# Fitting a minibinder to a DUF1694 protein

The target is a DUF1694 domain-containing protein from Lactiplantibacillus, or possibly one domain of it. Its site combines an exposed strand edge, a neighboring helix and a stretch near the N-terminus.

Target sequence: MQGKRPDLDQRIQNAVFGLPLVRPDEQHRCLGTFYERIELRISFAEALKYNCSGVLQRLLKENSKYQLLINGQLDMDIMGQYIQSAKQNGVLFAIRNSQYYRADSNSAAVILCADHALNRDTVDVLERYPQLNKDV

Starting binder, 70 residues: QEAAEEFLELLLQYGEDYYYESMKQFLKKVAKLLRRYKINPGGKEMAYFEVDPGEDDEDEDDFTVYIRPN

Folding the sequences together gives this model.
């Protein structure tokens, strides 16, 4: 049930209403972005099992034009590690909540992306950095 | 940080005025995160909240909180 939208206080001027999705199925799998814009994708299973924040922080130091998308269903302590990386590097981050953003083990938990196509051949953190898959 | 607390209060009030329980819980979680990690959207940081309508009348709206840390 969709309730009446509240009137916003003048001070909450940062509230916006988004546009319809262009590629809904893809955007649902990619926390709202497009696959071609993804630099790095971290699934829930990967975020839970491995500390991916070091790899992420290295990428963030190389380019300031990234945005970090975080599935709002991710555990607060895990999410905090990525938020700290974004804060340390002055990178925009978004915590997103949607019934369409699944939280299964293979679903996207954290996505590092640009506002333009990167067309990376591999975006999955374990495929790109297989050393994380060893008992480190 | 008075400005960061004002943003969090408005965000939480928006969630209280909106009927979706999932939105209220999400906004409370975000507020806890911002306080815990000392994210101060009222300073040089920019913050905003986006609501996207559900695809059908029966679907819940999507919510996003954007923060640009300084």
């Amino acid at each position: 049930m969709q309730g009446k939208r509240p009137d916003l206080d003048q001070r909450i001027q940062n509230a916006v209403f988004g546009l319809p999705l262009v590629r809904p199925d893809e955007q649902h799998r990619c926390l709202g972005t497009f696959y071609e814009r993804i630099e790095l994708r971290i699934s829930f299973a990967e975020a839970l099992k491995y500390n991916c924040s070091g790899v992420l922080q290295r990428l963030l130091k190389e380019n300031s034009k990234y945005q970090l998308l975080i599935n709002g269903q991710l555990d607060m302590d895990i999410m905090g590690q990525y938020i700290q990386s974004a804060k340390q590097n002055g990178v925009l981050f978004a915590i997103r909540n949607s019934q369409y953003y699944r939280a299964d083990s293979n679903s996207a938990a954290v996505i590092l992306c640009a506002d333009h196509a990167l067309n990376r051949d591999t975006v999955d953190v374990l495929e790109r950095y297989p050393q994380l898959n060893k008992d480190v | 940080q008075e400005a960061a607390e004002e943003f969090l209060e408005l965000l939480l009030q928006y969630g209280e005025d909106y009927y979706y329980e999932s939105m209220k819980q999400f906004l409370k979680k975000v507020a806890k995160l911002l306080r815990r990690y000392k994210i101060n959207p009222g300073g040089k940081e920019m913050a905003y909240f986006e609501v996207d309508p559900g695809e059908d009348d029966e679907d819940e709206d999507d919510f996003t909180v954007y923060i640009r840390p300084n």

At the start, the binder's second strand pairs with the target's strand edge: binder F63, V65 and I67 form backbone hydrogen bonds with target N97, I95 and F93. The binder's second helix lies along the target helix spanning M76 to K87.

Every structure and outcome here is a model's prediction, plausible but untested. Each mutant is built on and compared with the template, the best design so far, which changes only when a mutant improves on it.

## The binder's helices and first strand

Problem: What does D to Y at position 17, in the first helix, do?

Solution: Predicted affinity holds about level, and the template stays. Neither the acid nor the aromatic ring makes lasting contact with the target.

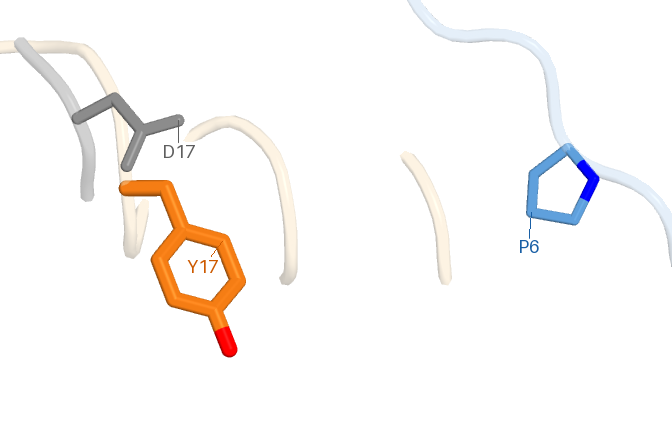
D to Y at position 17 near target P6, with the old side chain gray, the new one orange and the target blue. Here and below, any dashes link polar atoms that lie close in one sampled model; the text goes by what most predictions agree on, which may be fewer bonds.

Problem: How about Y to N at position 37, in the second helix, with A to E at position 47, in the first strand?

Solution: Predicted affinity falls. The binder shifts, and N37 keeps tyrosine's contact with target G80, but its backbone hydrogen bond moves from target K87 to Q84. Position 47, previously unengaged, bonds through its backbone to target R5. Either swap could be responsible.

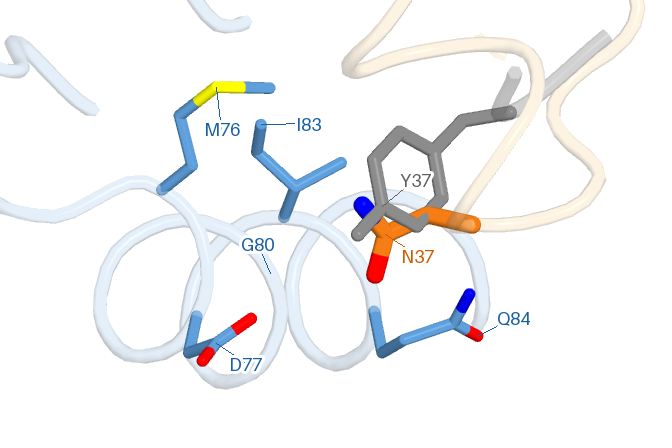
Y to N at position 37, with target G80, I83 and Q84.

Problem: What if Y to N at position 37 comes with L to T at position 33, one helical turn away?

Solution: This mutant is predicted to bind more tightly and becomes the template. The smaller T33 keeps leucine's contacts with target M76 and M79, while N37 takes over target I83. Asparagine's amide also hydrogen-bonds to target Q84, and its backbone to target Q84 and K87. Compact polar residues may suit this partly polar helix face, though neither swap can claim sole credit.

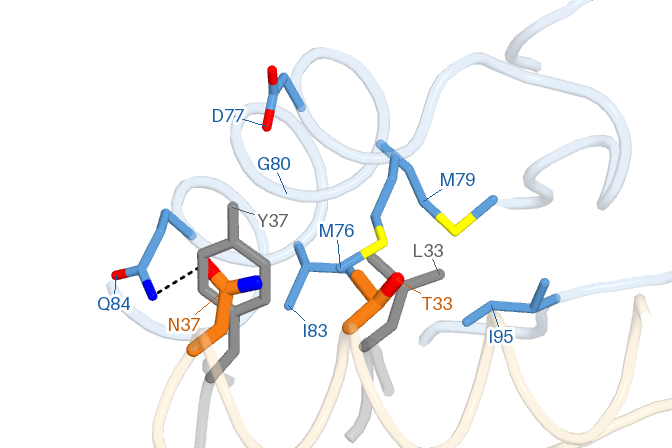
Y to N at position 37 and L to T at position 33, with target M76, M79, I83 and Q84.

Problem: What follows from E to L at position 2, in the first helix, plus A to E at position 47?

Solution: The mutant is far less likely to bind, by the model. Neither original residue holds the target steadily, and the mutant cannot be placed reliably, so contacts offer no explanation.

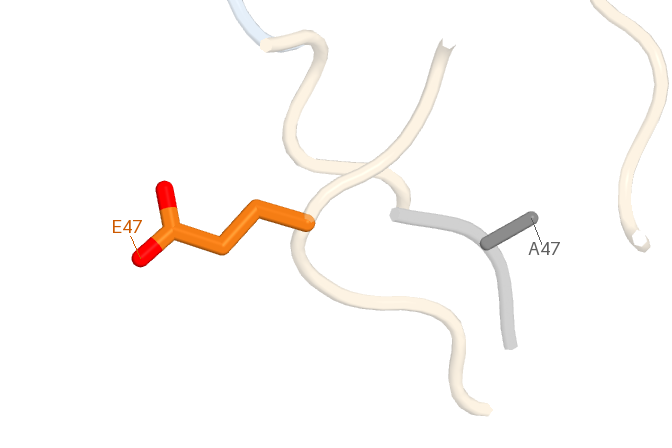
A to E at position 47, with the mutant overlaid on the template's pose.

## The loops and the paired strand

Problem: How do two loop swaps fare, K to V at position 44 and P to L at position 69?

Solution: Predicted binding weakens. L69 keeps proline's contacts with target K87 and F93 but loses target V91. The binder moves, and previously unengaged position 44 gains a hydrogen bond from its backbone to target R11.

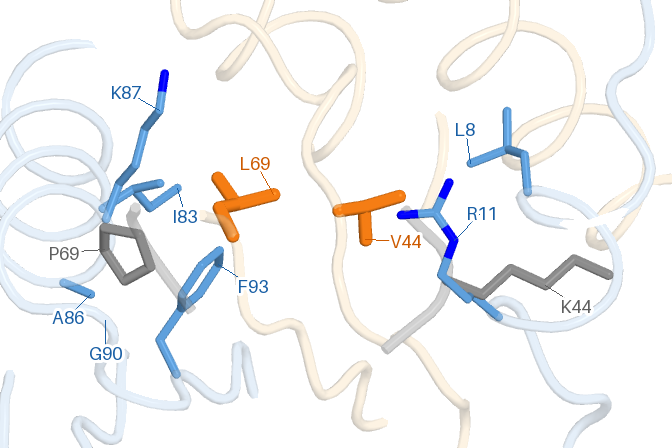
P to L at position 69 and K to V at position 44, with target R11, K87 and F93.

Problem: What about V to I at position 30, in the second helix, and D to Y at position 59, in a loop?

Solution: Predicted affinity falls sharply. I30 adds target M79 to valine's contact with target I95. Y59 rests against target Q99 and Y100, which aspartate only grazed, and hydrogen-bonds to the latter. However, binder N37 loses its side-chain bond to target Q84, so the added bulk may disturb the fit elsewhere.

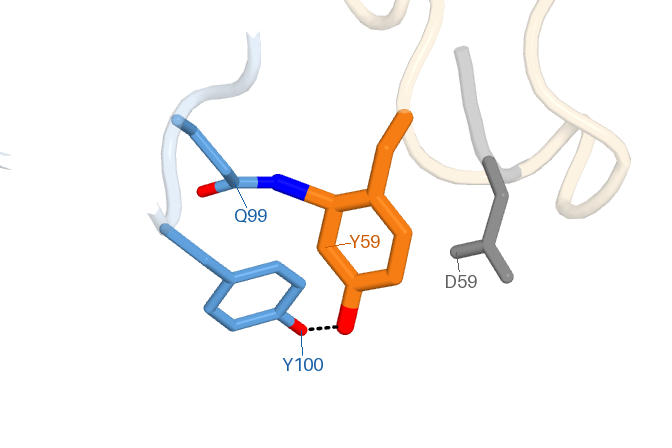
D to Y at position 59, with target Q99 and Y100.

Problem: What does P to L at position 69 do alone?

Solution: The mutant is predicted to bind much more weakly. Position 69 again loses target V91, and the binder shifts, parting its T33 from target M76 and its L34 from target F93. Proline's ring restricts the backbone and probably steadies the end of the paired strand.

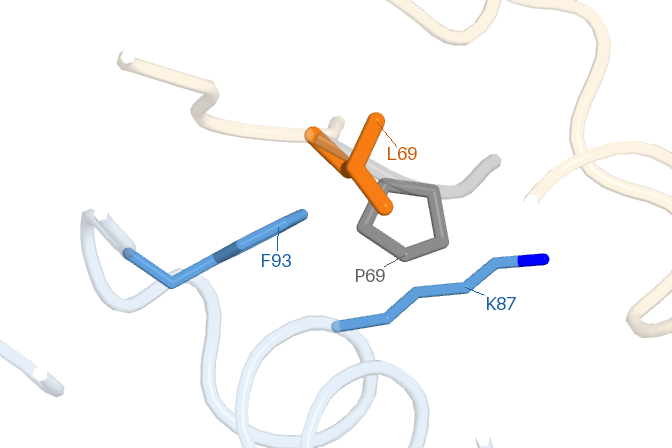
P to L at position 69, with target K87 and F93.

Problem: What comes of Y to F at position 19, in a loop, and D to N at position 62, in the second strand?

Solution: Modelled affinity drops steeply. Position 19 loses its hold on target G3 and K4, and N62 only brushes target S98, where aspartate made a hydrogen bond. Removing just a hydroxyl and a charge is enough to reposition the binder.

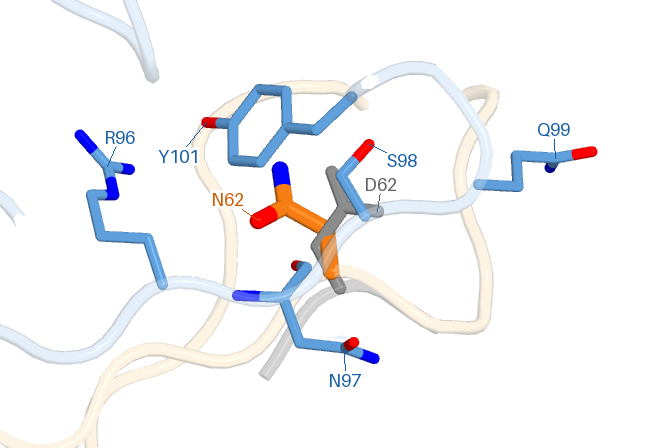
D to N at position 62, with target R96, N97, S98 and Y101.

Problem: How about F to Y at position 49, in the first strand, with P to F at position 69?

Solution: By the model, binding is far less likely. The binder shifts, and position 49 trades a faint contact with target I12 for one with target G3. F69 reaches target I83 but, like leucine, loses target V91, consistent with proline's shape mattering more than hydrophobic bulk.

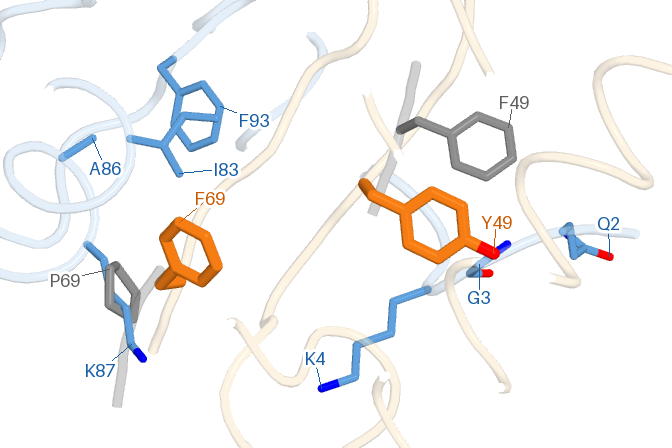
P to F at position 69 and F to Y at position 49, with target G3, I83, K87 and F93.

## Around the second helix

Problem: What do the loop swaps N to E at position 40 and E to D at position 45 bring?

Solution: Predicted affinity rises, and both enter the template. Neither position engages the target steadily before or after, and binder Y19 stops resting on target K4, so contacts do not explain the gain. Extra negative charge might complement target K87 from a distance.

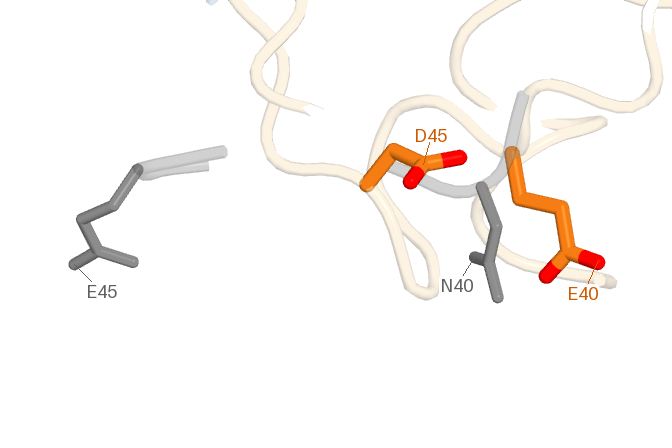
N to E at position 40 and E to D at position 45, with no target residue close enough to draw.

Problem: What happens with Y to S at position 20, in a loop, and K to Y at position 29, in the second helix?

Solution: Much weaker binding is predicted. Position 20 remains unengaged. Binder K29 hydrogen-bonds to the backbone of target G72 and L74, whereas Y29 bonds to that of target L74 and M76. The binder shifts, and its F26 loses target G72 and R96. A flexible, positive lysine may fit these backbone oxygens better than a rigid ring.

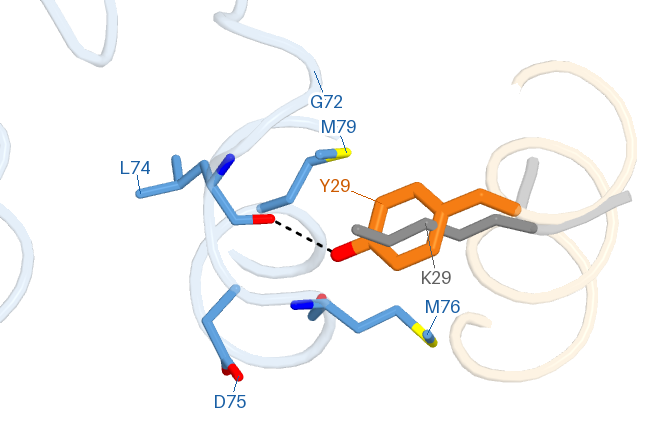
K to Y at position 29, with target G72, L74 and M76.

Problem: How do F to A at position 7 and L to Q at position 34, one in each helix, play out?

Solution: The model finds this mutant far less likely to bind and cannot settle on a placement. In the template, F7 skims target N14 and L34 lies against target F93. Both swaps remove hydrophobic surface, which could harm the interface or the binder's own core.

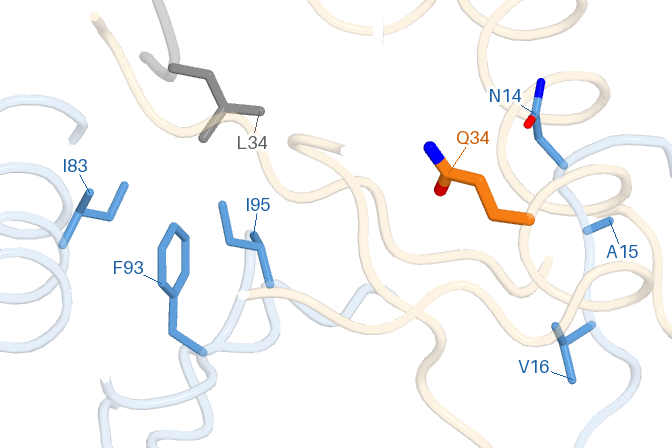
L to Q at position 34, overlaid on the template's pose, with target I83, F93 and I95.

Problem: What does Y to S at position 18, in the loop between the helices, change?

Solution: Tighter binding is predicted, and S18 joins the template. Tyrosine only grazes target R5 and D7, and serine has no lasting contact. A small polar residue may simply suit this loop better than a ring with little to rest on.

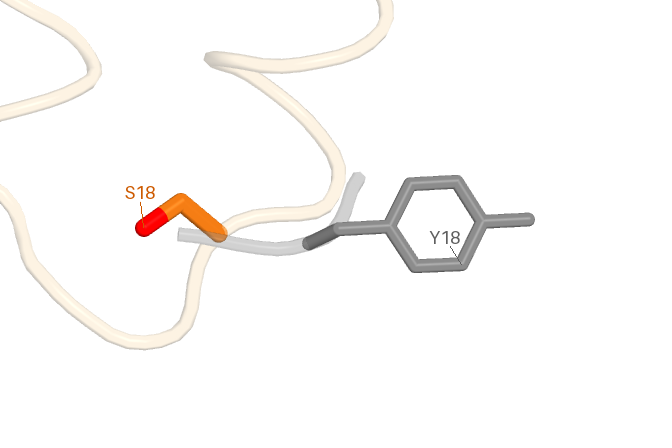
Y to S at position 18, with the old binder overlaid on the new pose.

## The two strands and their surroundings

Problem: On this template, what is the effect of E to L at position 2 with A to E at position 47?

Solution: Predicted affinity again falls a long way. Position 2 stays unengaged, position 47 loses its faint touch on target R11, and binder N37 loses its backbone bond to target K87.

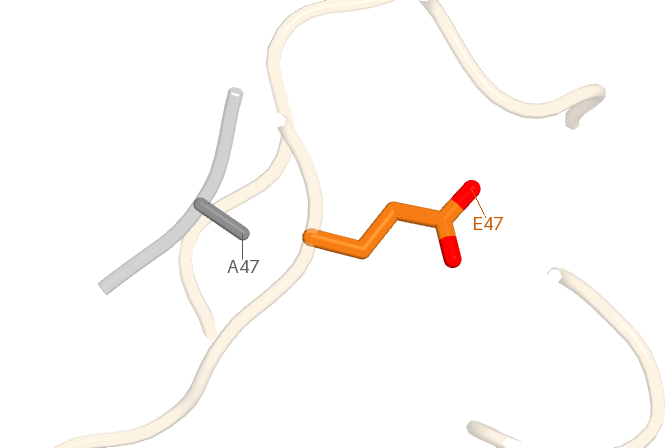
A to E at position 47, with no target residue close enough to draw.

Problem: What about F to M at position 49?

Solution: Predicted affinity is essentially unchanged, so the template keeps F49. Methionine gives up the ring's contact with target I12 and only skims target N14, suggesting that this contact is dispensable.

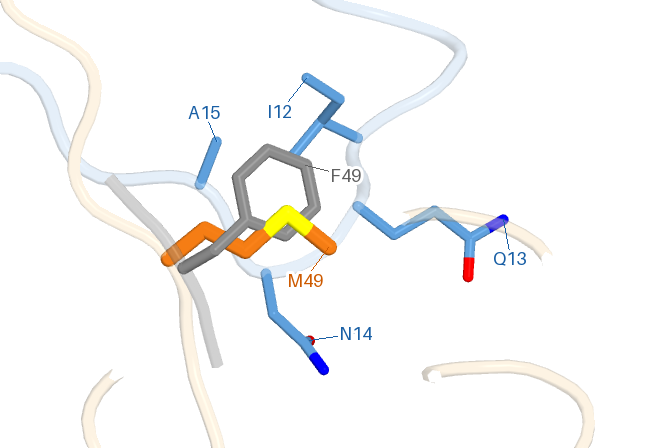
F to M at position 49, with target I12, Q13, N14 and A15.

Problem: What does A to E at position 47 do by itself?

Solution: It causes a large fall in predicted affinity. Position 47 brushes target L92 instead of R11, the binder shifts, and its K38 loses a backbone bond to target K87. Every mutant carrying this swap fares worse, so a long acid probably fits poorly here, although such faint contacts do not show why.

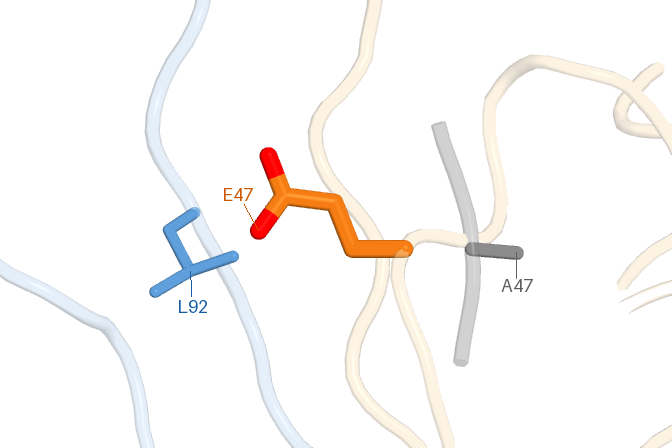
A to E at position 47, with target L92.

Problem: How does E to A at position 50, in the first strand, combine with P to L at position 69?

Solution: The pair is predicted to bind far more weakly. Position 50 exchanges a glancing contact with target A15 for one with target P6. L69 retains target K87 and F93, but the binder moves and its L34 loses target F93, as happens whenever this proline is replaced.

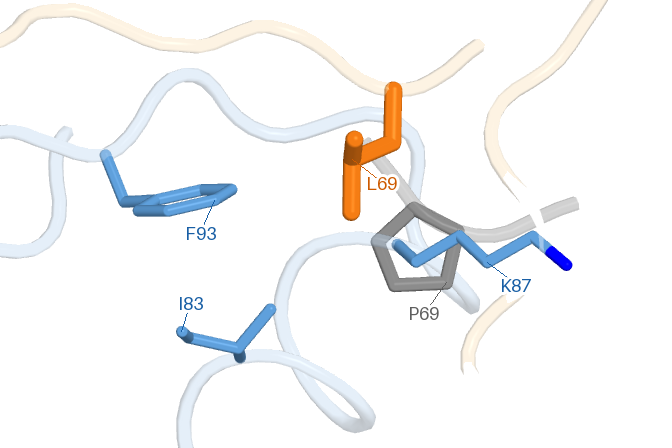
P to L at position 69, with target I83, K87 and F93.

Problem: What results from I to V at position 39, just past the second helix, and D to Y at position 62?

Solution: Predicted affinity declines. The shorter V39 scarcely reaches target I83, K87 and F93, against which isoleucine nestles. In the shifted complex, Y62 spreads across target L21, H28, S98, Y100 and Y101, hydrogen-bonding to target H28 instead of S98. That broader contact may not repay what the two positions give up.

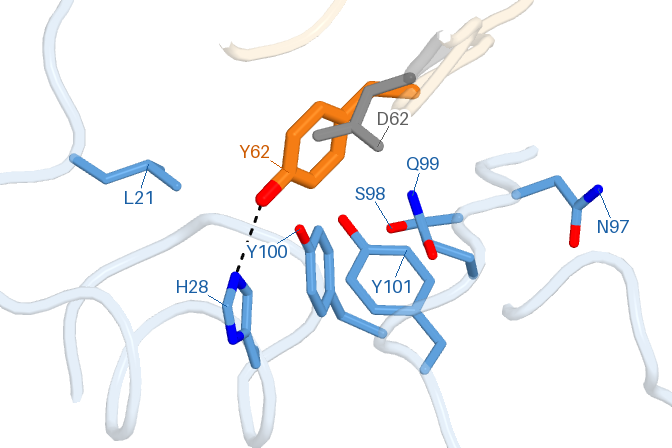
D to Y at position 62, with target L21, H28, S98, Y100 and Y101.

Problem: What about A to M at position 4, in the first helix, and R to K at position 68, in the second strand?

Solution: Binding becomes much less likely, by the model. Position 4 stays unengaged, and lysine leans on target L92 as arginine does. The binder shifts, but the contacts leave the loss unexplained.

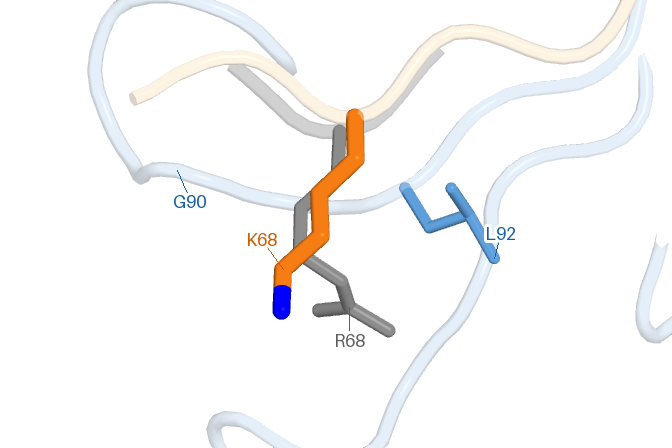
R to K at position 68, with target G90 and L92.

## The whole interface

The best design carries Y to S at position 18, L to T at position 33, Y to N at position 37, N to E at position 40 and E to D at position 45. It is predicted to bind far more tightly than the start, with a confidently modelled interface.

Final sequence: QEAAEEFLELLLQYGEDSYYESMKQFLKKVAKTLRRNKIEPGGKDMAYFEVDPGEDDEDEDDFTVYIRPN

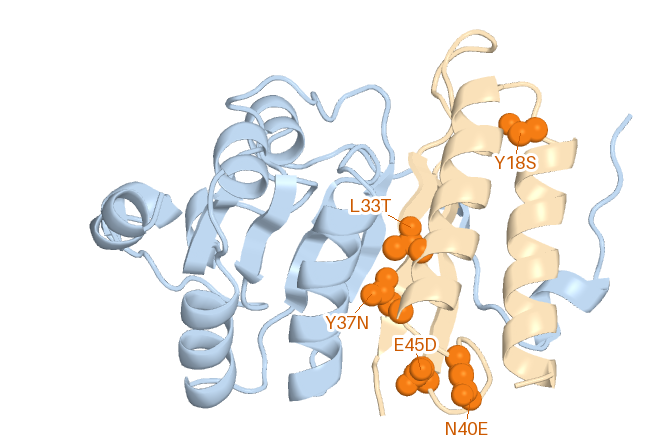
The final complex, with the target pale blue, the binder pale orange and side chains that differ from the start as orange spheres.

The predictions favor a binder that pairs with the target's strand edge while covering the adjacent helix. Binder F63, V65 and I67 supply the backbone pairing, flanked by an aspartate at 62 that bonds to target S98 and a proline at 69 against target K87 and F93. Hydrophobic side chains at binder positions 26, 30, 34 and 39 cover target I95, F93 and I83.

Along the target helix, the favored binder is more polar. Its K29 meets the backbone of target G72 and L74, its R36 forms a salt bridge with target D77, and its compact T33 and N37 engage target M79 and Q84. In the binder's loops, the model prefers serine at 18 and the acidic pair E40 and D45, although none holds the target directly.

The clearest things to avoid are glutamate at binder position 47 and leucine in place of proline at 69, each costly to predicted affinity on its own. Aromatic rings at binder positions 29, 59, 62 and 69 also appear in mutants predicted to bind more weakly, though always alongside another swap. Reaching more of this target's surface does not reliably raise predicted affinity.